The binder covered a surface of STN1, a subunit of the telomere-associated CST complex, here from a monocot plant (Liliopsida). That surface combined a partly hydrophobic helical face with neighbouring loops and a positively charged strand, and the binder laid two helices across it.

Target sequence: MDGPSNRNVSTKLLCRHLLTLIVQCTRHPPIFFHPTNNKRRILRVEILGTVVSRERKPSFLKFLLDDGTGVIPCVIWLNQNSLHWKFARIQPSDLKLMAEMAMEDEETTVVGSVVRVRGQVCMYRDEIQIKVRDVMEERDPNAQTLHWVDCVRLAQT

Starting binder: MSEEEREEEKEREARARRRAYFEEFMKKFEEFMKGLAKGELTPEQAEEMMEELIELLMKMLNVQ

Co-folded model of the target and the binder:
Amino acid sequence: MDGPSNRNVSTKLLCRHLLTLIVQCTRHPPIFFHPTNNKRRILRVEILGTVVSRERKPSFLKFLLDDGTGVIPCVIWLNQNSLHWKFARIQPSDLKLMAEMAMEDEETTVVGSVVRVRGQVCMYRDEIQIKVRDVMEERDPNAQTLHWVDCVRLAQT
Amino acid sequence: MSEEEREEEKEREARARRRAYFEEFMKKFEEFMKGLAKGELTPEQAEEMMEELIELLMKMLNVQ
């Protein structure tokens, strides 16, 4: 019997937990389980840390997140293929949203910023990384401690 | 100038160019929406403005 469903709920993890996930490669895509609570399947995650490097390419914005327990690559895909206007019925409001989100992500992922990242865990060339759904600056100095408490609590359940 | 300083300068310039394209995009978007609200755009004009918005967005996203 599987543990509680977490299909739409982001699981709070430390970077160390992500780096030590139990990976089942019997299917594509791989299935991930918590390293110390192997009943808990990990799909959507939430991590909190400092941006320590950033790389921008035409198709993605990649940054490294360091929470003191490890460093995790996070990738924001820019969805440029979905903007091929002759194949999609794109509304003006869709374009505005895409522009605003891209600029917000650019302004949020500044090196040295403390950010909260939610996304889906994936494997790329044998490396764990996060396909980012959203990233938000965290300005509350207590947030990292609370995040660690939540991550430790999860590891024990 | 060290290699690290060259990379930082390139990143700063790229961010400024993305911001400039974004601001141009928003200006054109507002013009488009005002024209639609007033009923002052032909279908051809609306299509042209839509193509301009897409072009600006692609320029913004492709700045490296």

Nothing here was measured: the structures were computed, and each outcome came from comparing predicted interfaces.

## Trial 1: E51D

The binder's E51, in its second helix, only grazed the target's W85. Against the target, the E51D form was predicted to perform on a par with the starting design, which remained the working design. The shorter aspartate hydrogen-bonded to W85, apparently to little benefit.

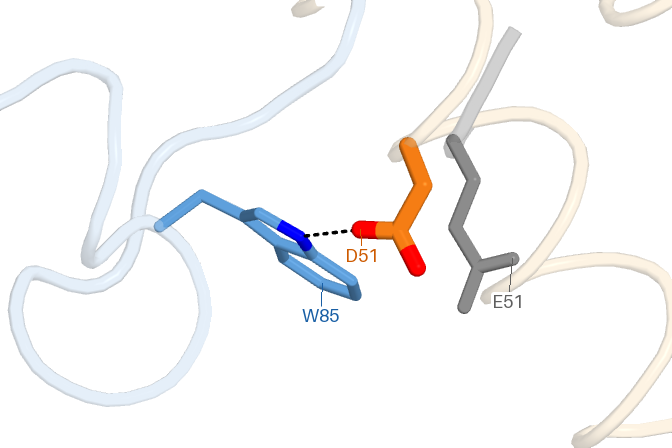
E51D beside the target's W85, with the old side chain in gray, the new one in orange and target residues in blue. Only one of the repeated predictions is pictured each time, with dashes for its possible hydrogen bonds; the discussion ignores those that don't recur across predictions.

## Trial 2: R15M + F29Y

In the binder's first helix, R15 sat near the target's like-charged R54, and F29 lay against the target's P92 and K96. After R15M + F29Y, the predicted affinity was higher, and this became the working design. M15 rested on the target's E106 and E107, while Y29 kept the ring's contacts and added S93. The binder's L61 lost its backbone hydrogen bond to the target's R56. Relief of charge repulsion or the broader aromatic contact could explain the gain; the trial did not separate them.

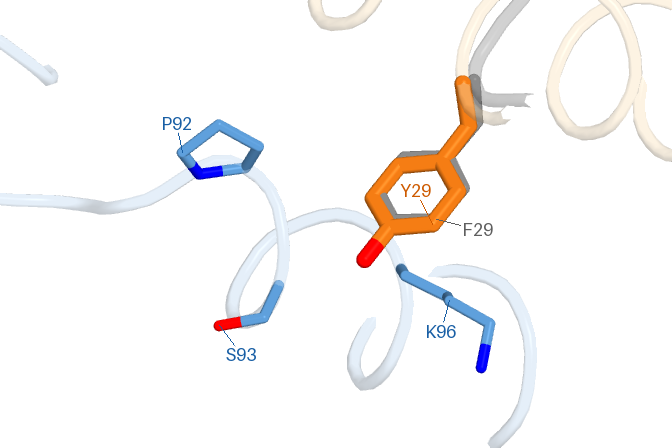
F29Y with the target's P92, S93 and K96.

## Trial 3: N62P

The binder's N62, at the end of the second helix, hydrogen-bonded to the target's Q80. Against the working design, N62P likely lost on predicted binding by a wide margin, and it was discarded. The model could not place the binder reliably. Proline has no backbone NH and restricts the chain, so it may have distorted the end of the helix.

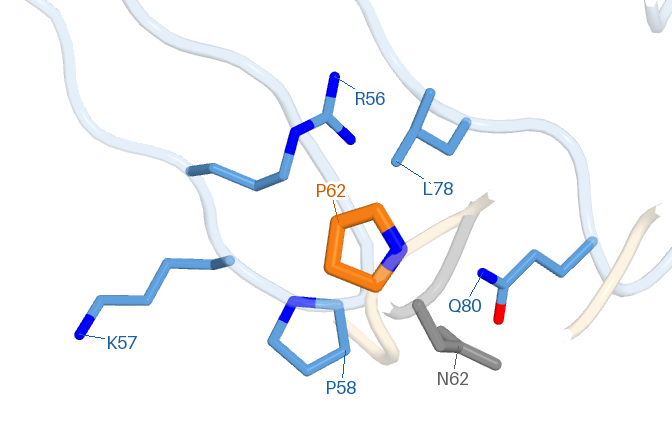
The N62P variant laid onto the earlier design's pose, near the target's R56, P58 and Q80.

## Trial 4: L57I + L61V

The binder's L57 nestled against the target's L83, M98 and A99, while L61 brushed R56, L78, Q80 and A102. The L57I + L61V form was predicted to perform far worse than the working design and was dropped. No trustworthy binding mode emerged. Both replacements branch at the beta carbon, which suits helices less well and shortens their reach, so either or both could have been responsible.

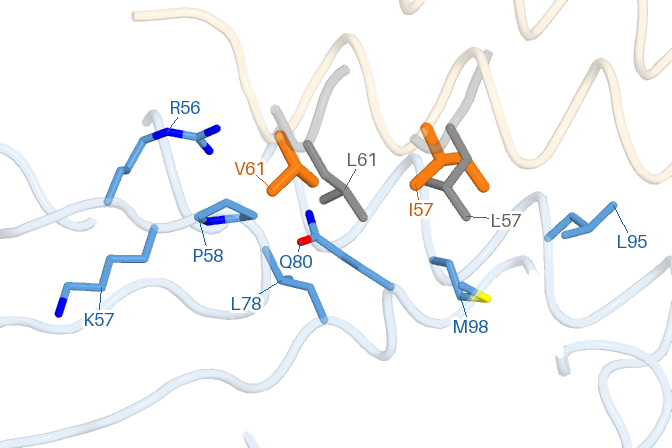
L57I + L61V near the target's R56, L78, Q80, L95 and M98.

## Trial 5: E51A

The binder's E51 still made only glancing contact with the target's W85. After E51A, the predicted affinity was about the same, and the working design stood. Alanine made no lasting contact, and a salt bridge between the binder's E47 and the target's K86 disappeared. This edge of the interface seemed to contribute little.

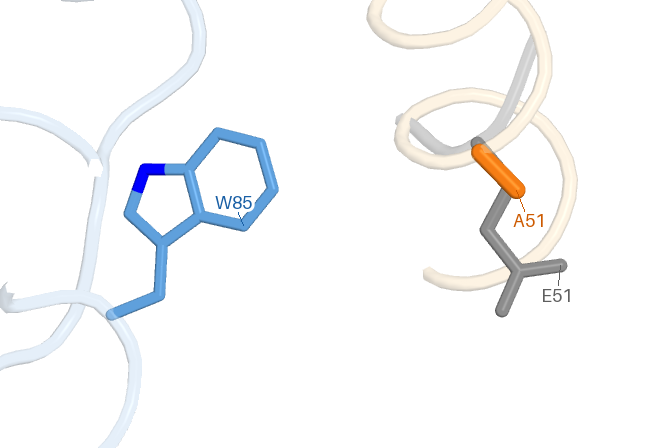
E51A beside the target's W85.

## Trial 6: L53F

The binder's L53, in the second helix, leaned on the target's L95. Against the working design, L53F likely tied on predicted binding and was not kept. The ring only skimmed the target's P92 and L95, so its bulk apparently added no useful packing. The backbone hydrogen bond from the binder's L61 to the target's R56 returned without an evident benefit.

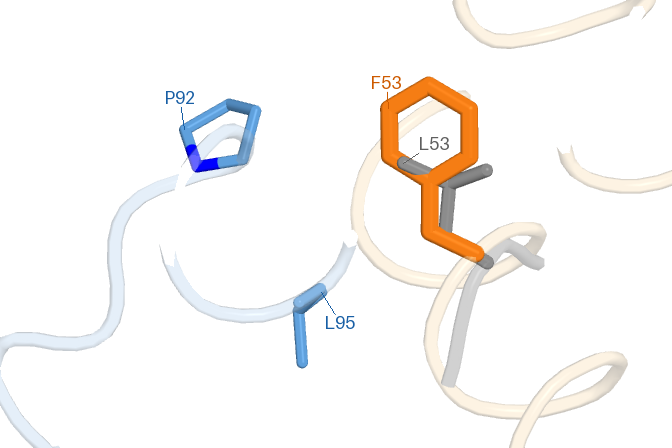
L53F with the target's P92 and L95.

## Trial 7: M58L

The binder's M58 lay against the target's Q80 and L83. The M58L form was predicted to perform better and became the working design. Leucine touched the same residues, the binder's L61 regained its hydrogen bond to the target's R56, and M15 lost contact with the target's E107. A less flexible, helix-friendly side chain may have helped, but the contacts gave no clear explanation.

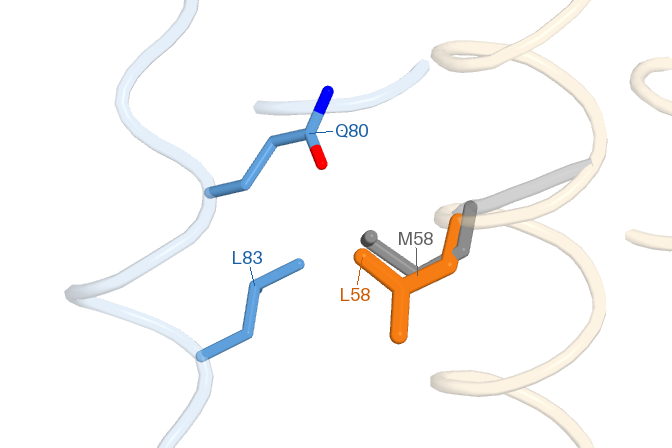
M58L with the target's Q80 and L83.

## Trial 8: R19W + L57V

The binder's R19, in the first helix, rested on the target's M103 and formed a salt bridge with E107; L57 touched L83, M98 and A99. After R19W + L57V, the predicted affinity was lower, and the pair was rejected. Tryptophan covered M103 and E107 but could not pair charges, and valine reached only L95. The binder's M50, L53 and L58 also lost contacts. The missing salt bridge and thinner hydrophobic packing were both plausible causes.

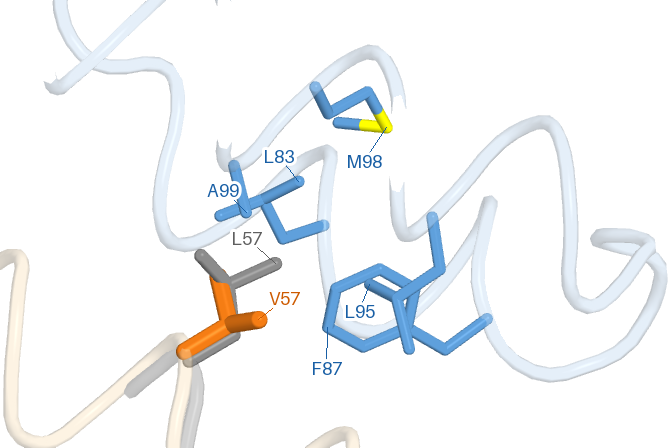
L57V among the target's L83, L95, M98 and A99.

## Trial 9: E11D

The binder's E11, early in the first helix, formed a salt bridge with the target's R54. Against the working design, E11D likely lost on predicted binding and was set aside. Aspartate kept the bridge, although the binder's L61 lost its hydrogen bond to the target's R56. Perhaps the shorter side chain held R54 only by shifting the binder, or it suited the helix less well.

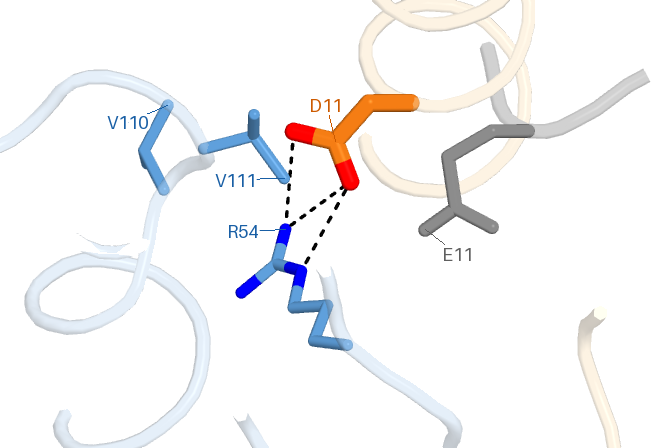
E11D with the target's R54, V110 and V111.

## Trial 10: R19D + E47V

The binder's R19 lay on the target's M103 and paired with E107, whereas E47, in the second helix, had no persistent partner. The R19D + E47V form was predicted to perform far worse than the working design and was discarded. Its position on the target was uncertain. An aspartate facing E107 would turn attraction into repulsion, though valine may also have weakened the second helix.

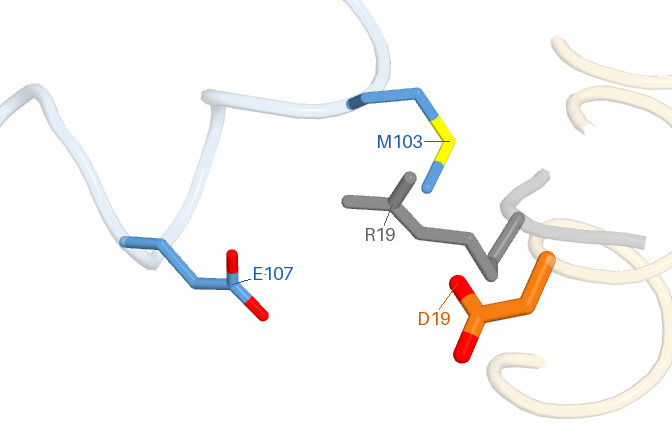
R19D near the target's M103 and E107.

## Trial 11: R19F

This time the binder's R19, partner of the target's M103 and E107, changed alone. After R19F, the predicted affinity was lower, so arginine stayed. Phenylalanine hardly reached M103, the salt bridge was gone, and the binder's Q64 left the target's P58. Every replacement so far had removed the positive charge, suggesting that this site needed a long, basic side chain.

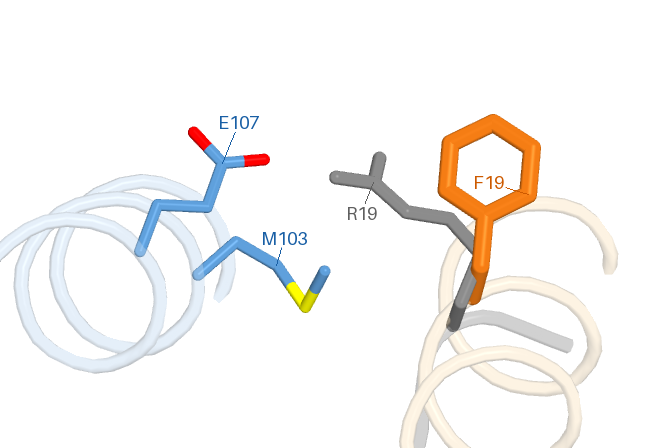
R19F with the target's M103 and E107.

## Trial 12: L53I + L57Y

The binder's L53 touched the target's L95, and L57, a helical turn further on, touched L83, M98 and A99. Against the working design, L53I + L57Y likely won on predicted binding, and both mutations were carried forward. Tyrosine spread across L95, M98 and A99, while isoleucine kept only a light touch on L95; the binder's M33 and M50 gave up some contacts. A broad ring may have covered this hydrophobic patch better than the aliphatic side chains had, although L57Y was not tested alone.

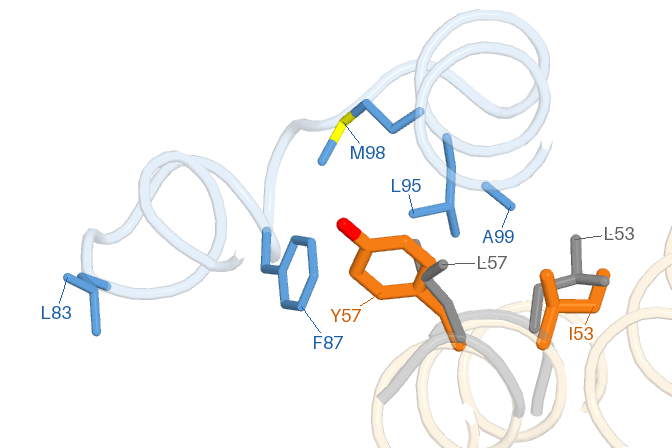
L53I + L57Y with the target's L83, L95, M98 and A99.

## Trial 13: R18N + L61F

The binder's R18 formed a salt bridge with the target's E106 and lay along R56 despite their like charges. L61 made its backbone hydrogen bond to R56 and sat against L78 and N79. The R18N + L61F form was predicted to perform worse than the working design and was dropped. Asparagine still touched E106 but offered only a neutral hydrogen bond. Phenylalanine met L78 and A102, losing N79 and the bond to R56. Either change could have outweighed the contacts gained elsewhere.

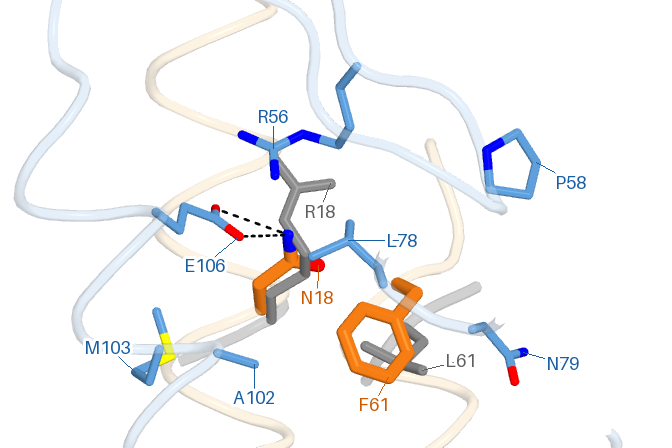
R18N + L61F near the target's R56, L78, N79, A102 and E106.

## Trial 14: M15E + Q64V

The binder's M15 rested on the target's E106, and its terminal Q64 on P58. After M15E + Q64V, the predicted affinity was about the same, leaving the working design unchanged. Glutamate formed a salt bridge with the target's R54 but sat near the like-charged E106, effects that may have cancelled. Valine touched R56, K57 and P58 without an evident gain.

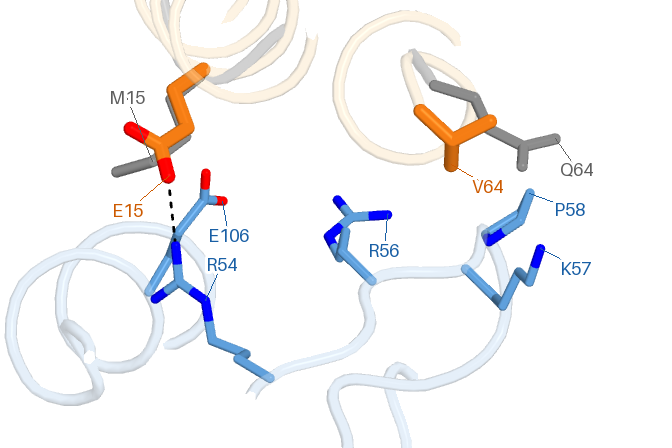
M15E + Q64V with the target's R54, R56, K57, P58 and E106.

## Trial 15: L58E

By now the binder's L58 only brushed the target's N79. Against the working design, L58E likely tied on predicted binding and was not adopted. Glutamate just grazed the target's W85. The position had probably become peripheral enough to tolerate a charge.

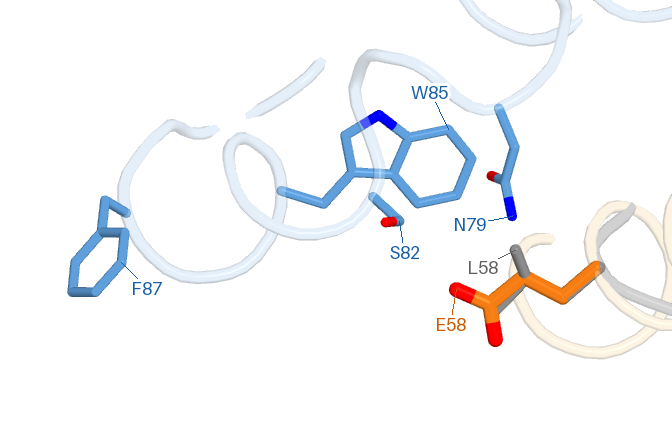
L58E near the target's N79, S82, W85 and F87.

## Trial 16: F25E + L61V

The binder's F25, in the first helix, covered the target's L95, K96 and A99, while L61 engaged R56, L78 and N79. The F25E + L61V form was predicted to perform far worse than the working design and was rejected. Glutamate made no stable contact; valine kept the backbone bond and L78 but lost N79. The binder's R18 and F22 also lost some packing. Replacing a central ring with a charge was a plausible cause, but L61V had also been part of an earlier large loss.

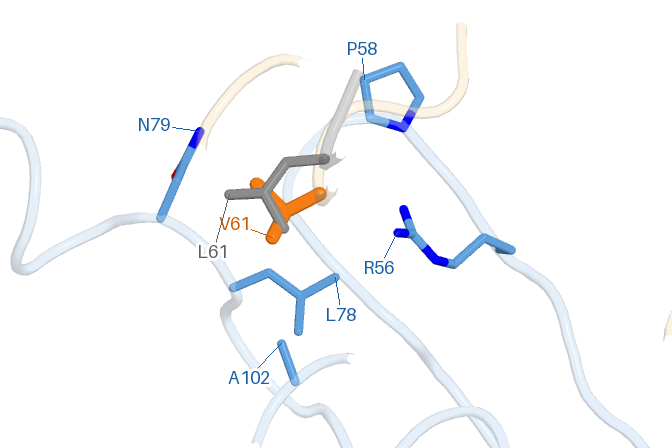
L61V with the target's R56, L78 and N79.

## Trial 17: M15T + N62L

The binder's M15 lay against the target's E106, and N62 now scarcely reached P58. After M15T + N62L, the predicted affinity was about the same, and neither was kept. Threonine touched and hydrogen-bonded to E106, leucine settled on P58, and the binder's R19 lost contact with the target's M103. Both positions seemed tolerant, suggesting that the earlier trouble at position 62 came from proline itself.

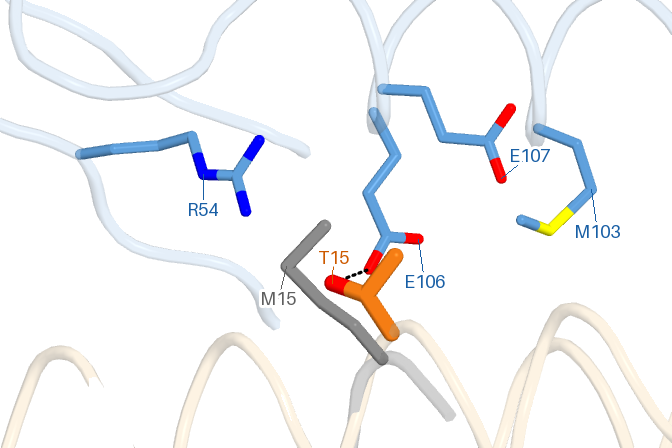
M15T with the target's R54, M103, E106 and E107.

## Trial 18: Y29K

The binder's Y29 lay across the target's P92 and K96. Against the working design, Y29K likely lost heavily on predicted binding and was discarded. Lysine kept contact with K96 but lost P92. Phenylalanine and tyrosine had both covered that proline, so the loss probably reflected the missing ring, perhaps compounded by a positive charge beside K96.

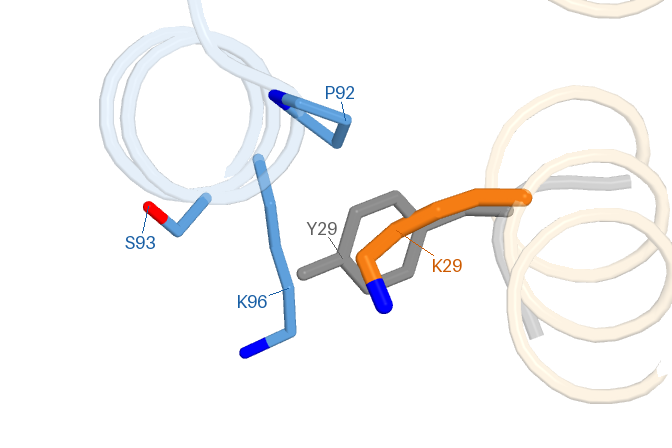
Y29K with the target's P92, S93 and K96.

## What the target wants

The best design came from trial 12 and carried R15M + F29Y + L53I + L57Y + M58L. It was predicted to bind far better than the starting design, with a confidently modelled interface.

Final binder: MSEEEREEEKEREAMARRRAYFEEFMKKYEEFMKGLAKGELTPEQAEEMMEEIIELYLKMLNVQ

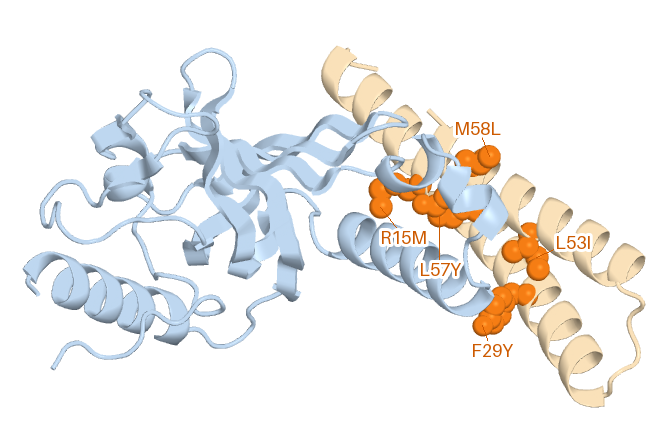
The final complex, with the target in pale blue, the binder in pale orange and side chains that differ from the start as orange spheres.

The predictions favored large hydrophobic side chains over the target's helical face from P92 to M103. The binder's Y29, F25 and Y57 supplied rings there, supported by F22, M26, F32, M50 and M60, which were never varied. The evidence for a ring was clearest at position 29, since 25 and 57 changed only in pairs.

Around that core, they favored long charged side chains on the binder: R19 for the target's E107, E11 for R54 and, less certainly, R18 for E106. Leucine appeared best at binder position 61, against the target's L78 and N79, though it too was changed only in pairs. Binder positions 15, 51, 53, 64 and, in the later design, 58 tolerated varied side chains.

The predictions argued against charges at binder positions 25 and 29, removing the positive charge at 19, shortening E11, and proline at 62. Beta-branched residues at 57 or 61 appeared only in designs predicted to bind worse.